The target was a nuclease from an Erysipelotrichaceae bacterium.

Target sequence: MNFVTYFTYKAVLNKIVDADTLDATLDLGFSVFKKVRCRLAGINAPELSTPEGKIAKQFLIETLPLNSEITVESKGYDKYGRSIAVIYFNGESINKKLLDTGHAVPYI

Starting minibinder: NKELELAIKILIKLGVILWRAMRYAKRKGDKKGYKIYKRLYKETVKLLREVEEELKKEKKKQHHH

Structure prediction before any mutation:
């Protein structure tokens, strides 16, 4: 049961929506692909309407090239249909990087 | 307005640079550098807000005509 709640997928980054939200195409295997909107698990970034939110988004854009290969560790879905996810690029957690640079804070 | 949009893009990128410099200075215990980068970051945020308000005014004029 525990491994059923942890689904990790190779994915391609399609779009950075804001500093804690991005769109990706998951490779589910068997030539099956799913486009999902990911909400970065465990963190909260400033709203995109603020200068701080735009700056945080730009940091993420500079960290994650569009169309790059990422790994999406899905924790489940929220009521809006977004995948609550930990994102990895080059083996490093992007969720953690946003926390460590101060662009995001822990979200409970 | 292309000039305002370019200014916004430049200010956002400057904000990323200054935020990184400010955090680095804090980690290294560089109190003088931290204060300088923090002030510059705050001024960059203020300018970004002002330029965005000016762009919003320009768009309102276009929609009224």
């Amino acid at each position: 049961m525990n491994f059923v709640t942890y689904f990790t997928y190779k994915a391609v980054l399609n779009k950075i929506v804001d500093a804690d939200t991005l769109d990706a195409t998951l490779d589910l295997g068997f030539s099956v692909f799913k486009k999902v909107r990911c909400r970065l698990a465990g963190i909260n970034a400033p709203e995109l309407s603020t200068p701080e939110g735009k700056i945080a988004k730009q940091f993420l854009i500079e960290t994650l090239p569009l169309n790059s290969e990422i790994t999406v560790e899905s924790k489940g879905y929220d009521k809006y249909g977004r995948s609550i996810a930990v994102i990895y690029f080059n083996g490093e957690s992007i969720n953690k990087k946003l926390l460590d640079t101060g662009h995001a804070v822990p979200y409970i | 307005n292309k000039e305002l949009e370019l200014a916004i893009k430049i200010l956002i990128k400057l904000g990323v640079i200054l935020w990184r410099a400010m955090r680095y200075a804090k980690r290294k215990g560089d109190k003088k550098g931290y204060k300088i980068y923090k002030r510059l970051y705050k001024e960059t945020v203020k300018l970004l807000r002002e330029v965005e308000e000016e762009l919003k005014k320009e768009k309102k004029k276009q929609h009224h005509h």

All structures and binding outcomes here came from computation, not experiment.

## Variant 1: I17→R

I17, on the binder's first helix, had no lasting contact with the target. With I17→R in place, predicted binding was stronger than for the starting design. The arginine formed a salt bridge with target E62, probably because it had both the reach and the charge that isoleucine lacked. This became the best design so far.

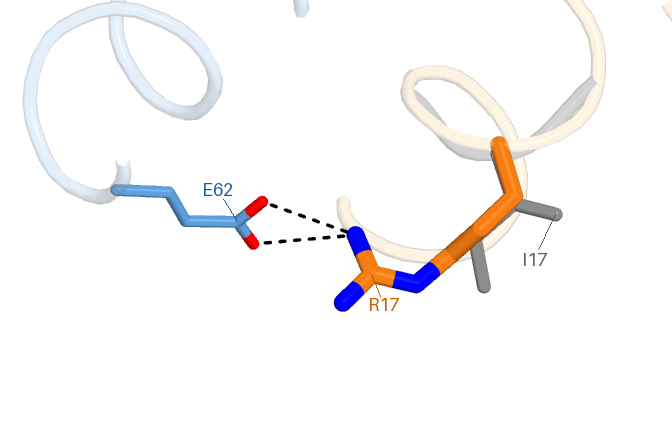
I17→R beside target E62, with the old side chain in gray, the new one in orange and target residues in blue. In every panel, a dashed line is a polar contact in that particular model; only those that persist from model to model count as bonds in the text.

## Variant 2: K13→Q, R17→Y, E52→M

Binder K13 lay against target Q58, R17 paired with target E62, and the binder's E52, on its second helix, made a salt bridge with target K54. In the predictions, this variant performed like the best design so far and was not kept. Q13 and Y17 made no steady contacts, while M52 rested on target P51 and K54, and binder L48 gained target I55. The extra nonpolar contact may have offset the lost salt bridges.

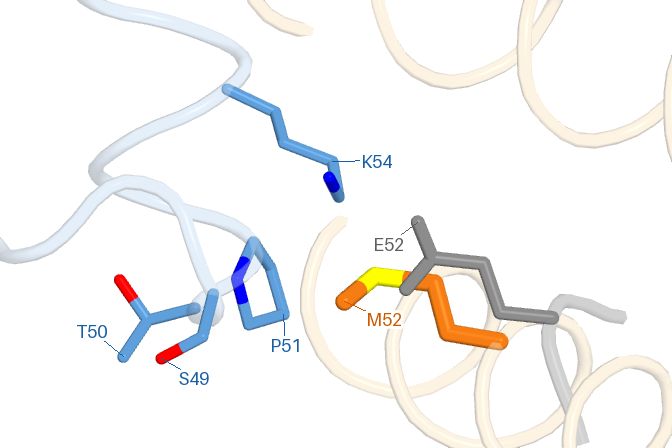
E52→M with target S49, T50, P51 and K54.

## Variant 3: W19→H

Binder W19, on the first helix, hydrogen-bonded to the backbone of target T101 and lay against G102 and H103. With histidine there, the binder was expected to track the best design so far closely, so tryptophan stayed. H19 kept both packing contacts and hydrogen-bonded to H103 instead, while binder R23 settled against T101. A smaller ring seemed to cover this loop adequately.

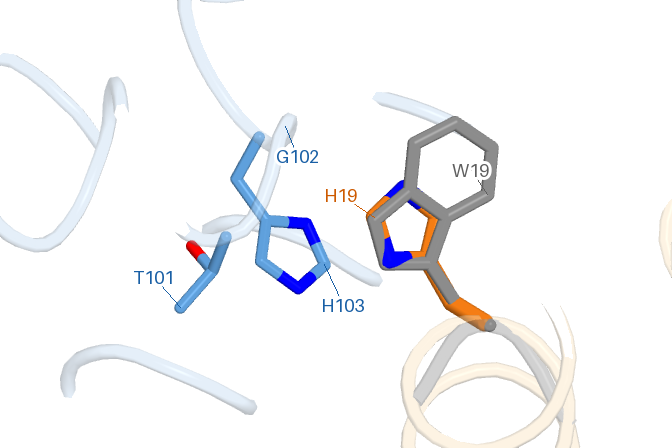
W19→H with target T101, G102 and H103.

## Variant 4: R23→M

Binder R23, a turn further along, hydrogen-bonded to the backbone of target D100 and T101. Predicted binding after R23→M remained comparable, and the mutation was not adopted. Methionine only grazed T101 and G102, which suggested that the arginine's hydrogen bonds had added little net benefit, perhaps because water could serve those backbone groups equally well.

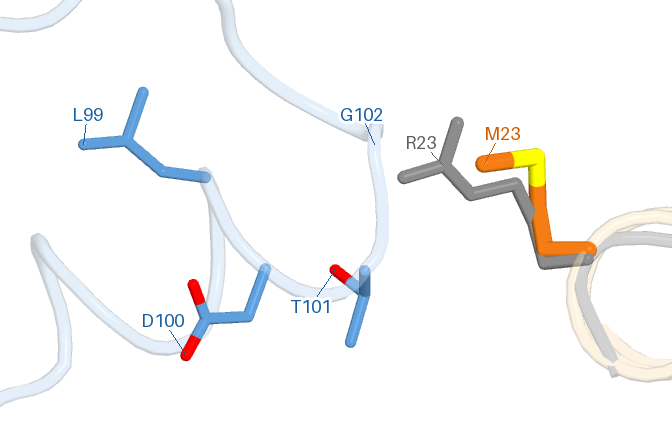
R23→M with target D100, T101 and G102.

## Variant 5: V45→N

Binder V45, on the second helix, sat against target P51. Taken on its own, V45→N appeared to disfavor binding in the model and was dropped. Asparagine still touched P51 and added a hydrogen bond to the target's E52. That bond probably did not repay the cost of putting a polar amide against the nonpolar proline ring.

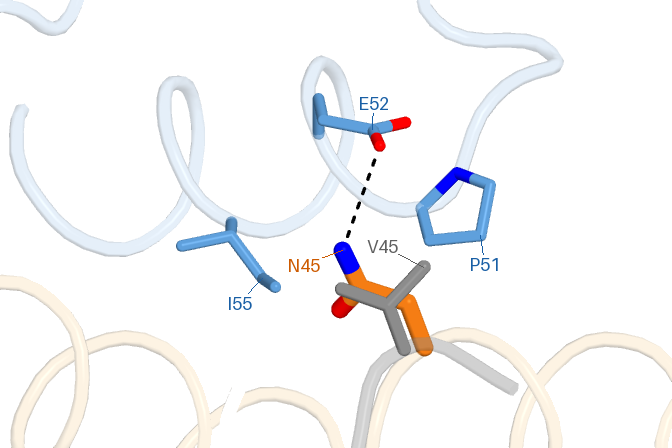
V45→N with target P51, E52 and I55.

## Variant 6: V45→W

Here the same valine against target P51 became tryptophan. Predicted binding was far weaker than for the best design so far, and V45 stayed. The complex could not be modelled reliably, so there were no contacts to read. The indole was probably too large, and together with the asparagine result this pointed to a site wanting something both compact and nonpolar.

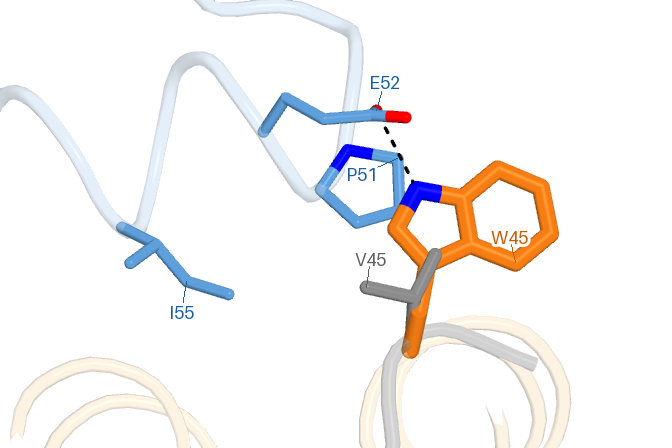
V45→W with target P51, E52 and I55.

## Variant 7: K13→I, R23→L, L48→W

Binder K13 touched target Q58, R23 bonded to the backbone of target D100 and T101, and L48, on the second helix, leaned on target P51. The variant underperformed the best design so far by a wide predicted margin and was discarded. No trustworthy binding arrangement emerged. Crowding of P51 by tryptophan was plausible, but could not be separated from the other mutations.

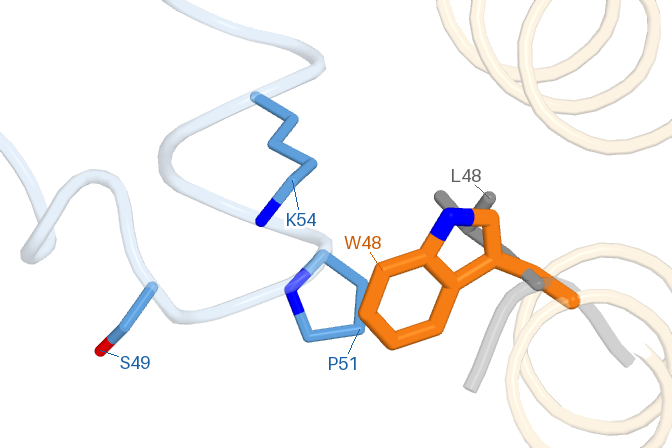
L48→W with target S49, P51 and K54.

## Variant 8: I12→R, K13→I, L48→M

Binder I12, on the first helix, nestled against target K54, I55 and Q58, while K13 touched Q58 and L48 touched P51. With these mutations included, the binder was expected to fall far behind, and they were not kept. Its placement on the target was uncertain. Arginine may have suited the greasy contact with I55 poorly, especially beside the positive K54, though it was not tested alone.

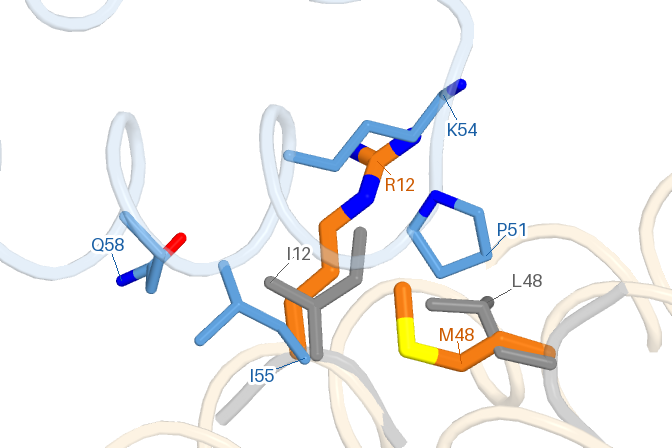
I12→R and L48→M with target P51, K54, I55 and Q58.

## Variant 9: I12→D, R17→H, L48→R

Binder I12 and L48 covered the target's stretch from P51 to Q58, and R17 paired with target E62. Predicted binding deteriorated sharply, and the variant was set aside. The model found no dependable pose. Two nonpolar contacts had been given charges and the salt-bridging arginine removed, any of which could have contributed.

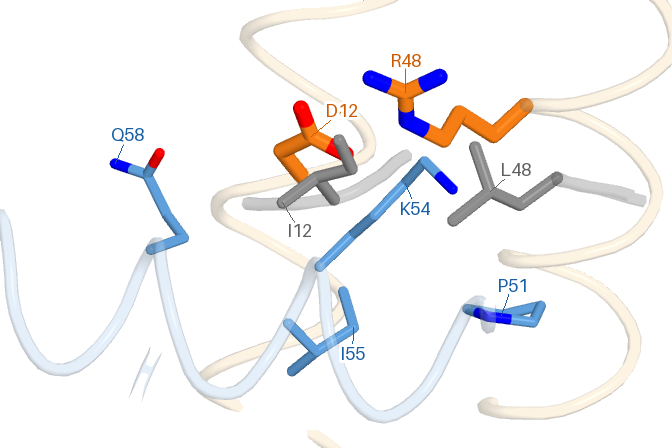
I12→D and L48→R with target P51, K54, I55 and Q58.

## Variant 10: I10→A, W19→F, R23→M

Binder I10 had no regular target partner, while W19 and R23 supplied hydrogen bonds to the target backbone at D100 and T101. Together, the mutations appeared neutral for predicted binding and were not carried forward. A10 stayed uninvolved, F19 lay against target G102 and H103, and M23 just brushed T101 and G102. Those hydrogen bonds seemed dispensable, at least with a ring remaining at position 19.

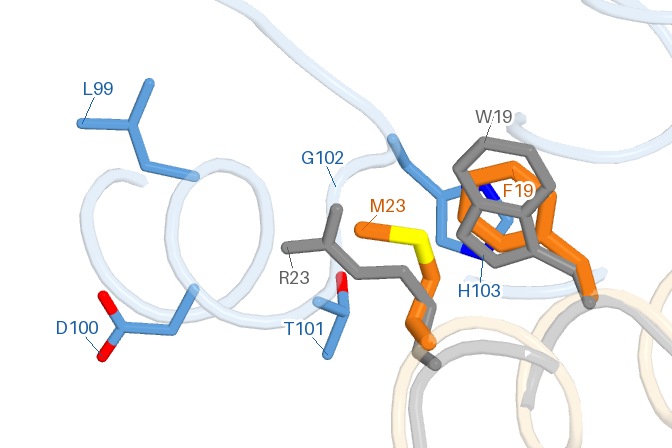
W19→F and R23→M with target D100, T101, G102 and H103.

## Variant 11: I12→A, V16→A, V45→Q

Binder I12 contacted target K54, I55 and Q58, its neighbor V16 contacted I55, Q58 and F59, and V45 contacted P51. With all three replaced, computed binding was much weaker, and the variant was dropped. It could not be placed with confidence. The alanines probably hollowed out the packing around I55, while glutamine brought another amide to P51, though their separate shares were unknown.

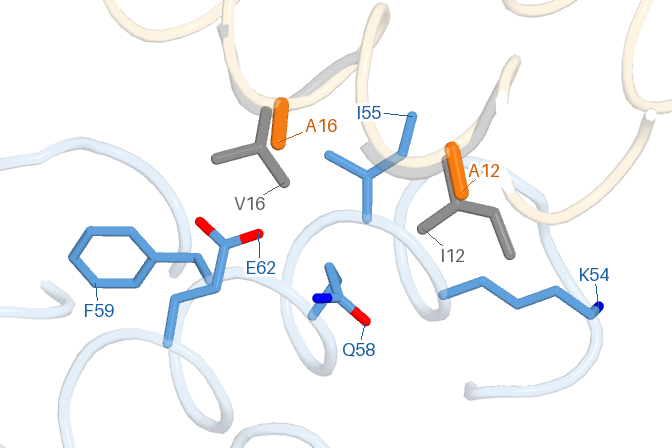
V16→A and I12→A laid onto the earlier design's pose, with target K54, I55, Q58 and F59.

## Variant 12: R20→M, R23→A, L48→I

Binder R20, on the first helix, had no persistent contact, R23 bonded to the target backbone at D100 and T101, and L48 touched target P51. The variant was predicted to underperform the best design so far and was not kept. M20 reached target F59, I48 touched P51 and I55, and binder V45 picked up the target's E52, while A23 hardly met T101. These contacts did not readily explain the decline, since methionine at 23 had given up the same hydrogen bonds without penalty.

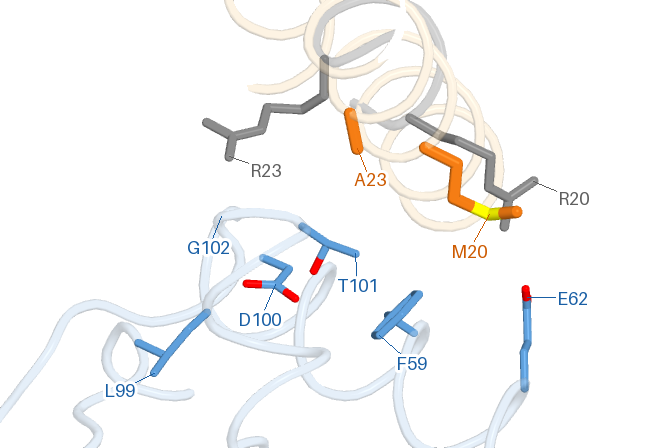
R23→A and R20→M with target F59, E62, D100 and T101.

## Variant 13: G15→F, R20→V, L48→K

Binder G15, on the first helix, only skimmed target I55, R20 had no steady partner, and L48 rested on target P51. Carrying these mutations, the binder was expected to bind far less well, so they were discarded. No reliable complex was obtained. Phenylalanine may have found no room where glycine had been, or lysine may have spoiled the contact with P51.

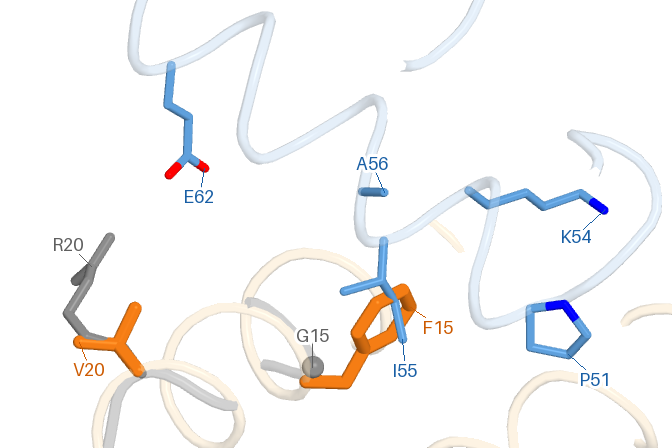
G15→F and R20→V laid onto the earlier design's pose, with target P51, K54, I55 and A56.

## Variant 14: I12→Y, Y41→T, E52→L

Binder I12 and Y41 met target I55 from the first and second helices, respectively, and the binder's E52 paired with target K54. Modelled binding deteriorated greatly, and the variant was not retained. Its docking was too uncertain to show contacts. Enlarging one side chain at I55 while shrinking another may have ruined the fit, but no single mutation could be blamed.

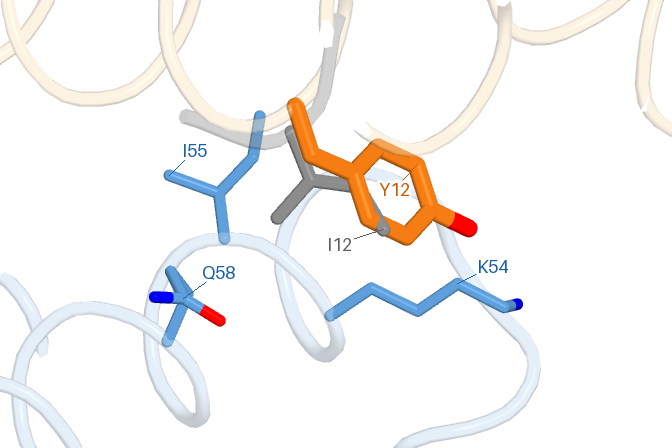
I12→Y laid onto the earlier design's pose, with target K54, I55 and Q58.

## Variant 15: R23→P, L48→R, E52→I

Binder R23 bonded to the backbone of target D100 and T101, L48 touched target P51, and the binder's E52 paired with target K54. The combination appeared to disfavor predicted binding strongly and was dropped. The model settled on no convincing arrangement. Proline could have distorted the first helix, and arginine again put a charge beside P51.

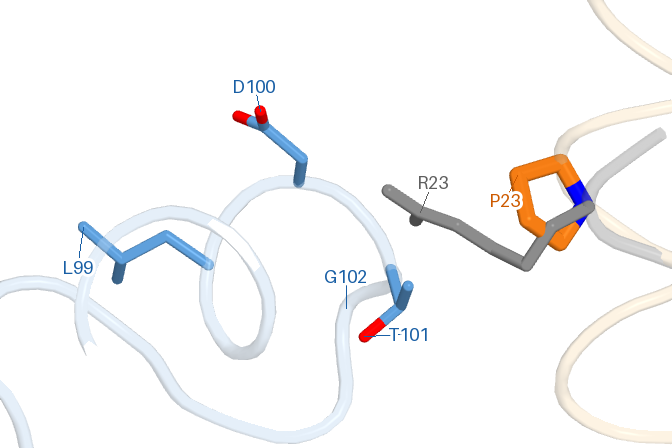
R23→P laid onto the earlier design's pose, with target D100, T101 and G102.

## Variant 16: K9→D, W19→H, E52→M

Binder K9, on the first helix, had no stable target contact, W19 engaged target T101, G102 and H103, and the binder's E52 paired with target K54. With these mutations in place, predicted binding was stronger than for the best design so far, and all three were kept.

D9 made no steady contact either, H19 hydrogen-bonded to target H103, and M52 spread across target T50, P51 and K54. Binder L48 gained target I55 as I12 lost it, and R23 came to rest on target T101. Since W19→H alone had been neutral, broader packing by methionine or an indirect charge effect from aspartate might explain the gain, but neither was isolated.

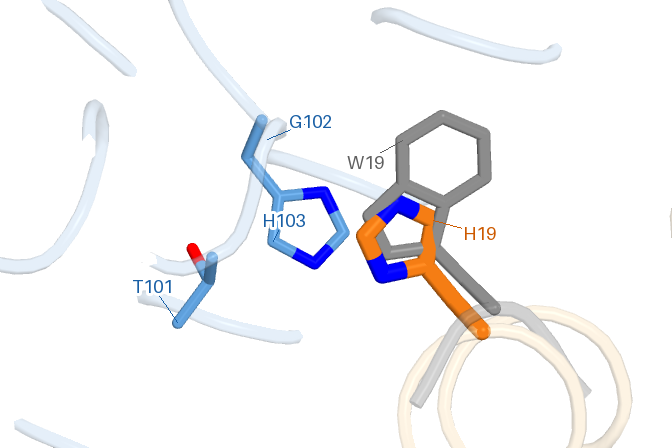
W19→H with target T101, G102 and H103.

## What the predictions favored

The best design overall carried K9→D, I17→R, W19→H and E52→M. It was predicted to bind far better than the start, with a confidently modelled interface.

Final sequence: NKELELAIDILIKLGVRLHRAMRYAKRKGDKKGYKIYKRLYKETVKLLREVMEELKKEKKKQHHH

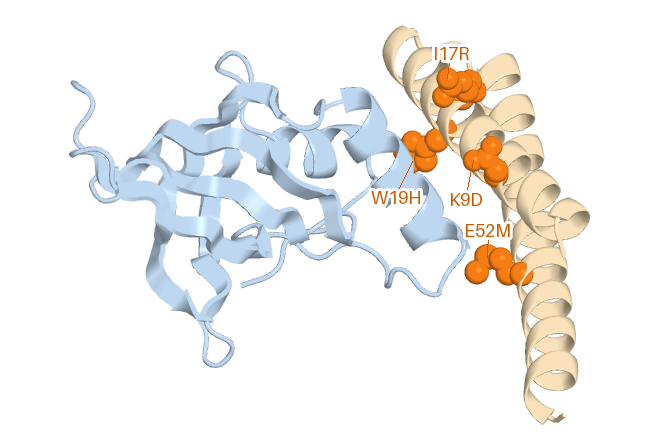
The final complex, with the target in pale blue, the binder in pale orange and side chains differing from the start as orange spheres.

The predictions favored closely fitted, largely nonpolar cover for the target helix from P51 to F59, supplied by binder I12, V16, Y41, V45 and L48. Position 45 gave the clearest lesson, preferring compact valine to either a polar amide or a bulky ring. Every variant that changed I12 or L48 lost ground, although always alongside other mutations.

Around that core, arginine at binder position 17, paired with target E62, was the only mutation shown to help by itself. Binder K13 lay against target Q58, and R49 touched P51 and formed a salt bridge with the target's E52 in the final model. Methionine suited binder position 52, although it displaced a salt bridge. The target's D100 to H103 segment was more forgiving, accepting tryptophan, histidine or phenylalanine at binder position 19 and arginine or methionine at 23.

The predictions argued against polar or oversized side chains at binder position 45 and, less directly, against charges or alanines in the nonpolar core, bulk at G15 and proline within the first helix.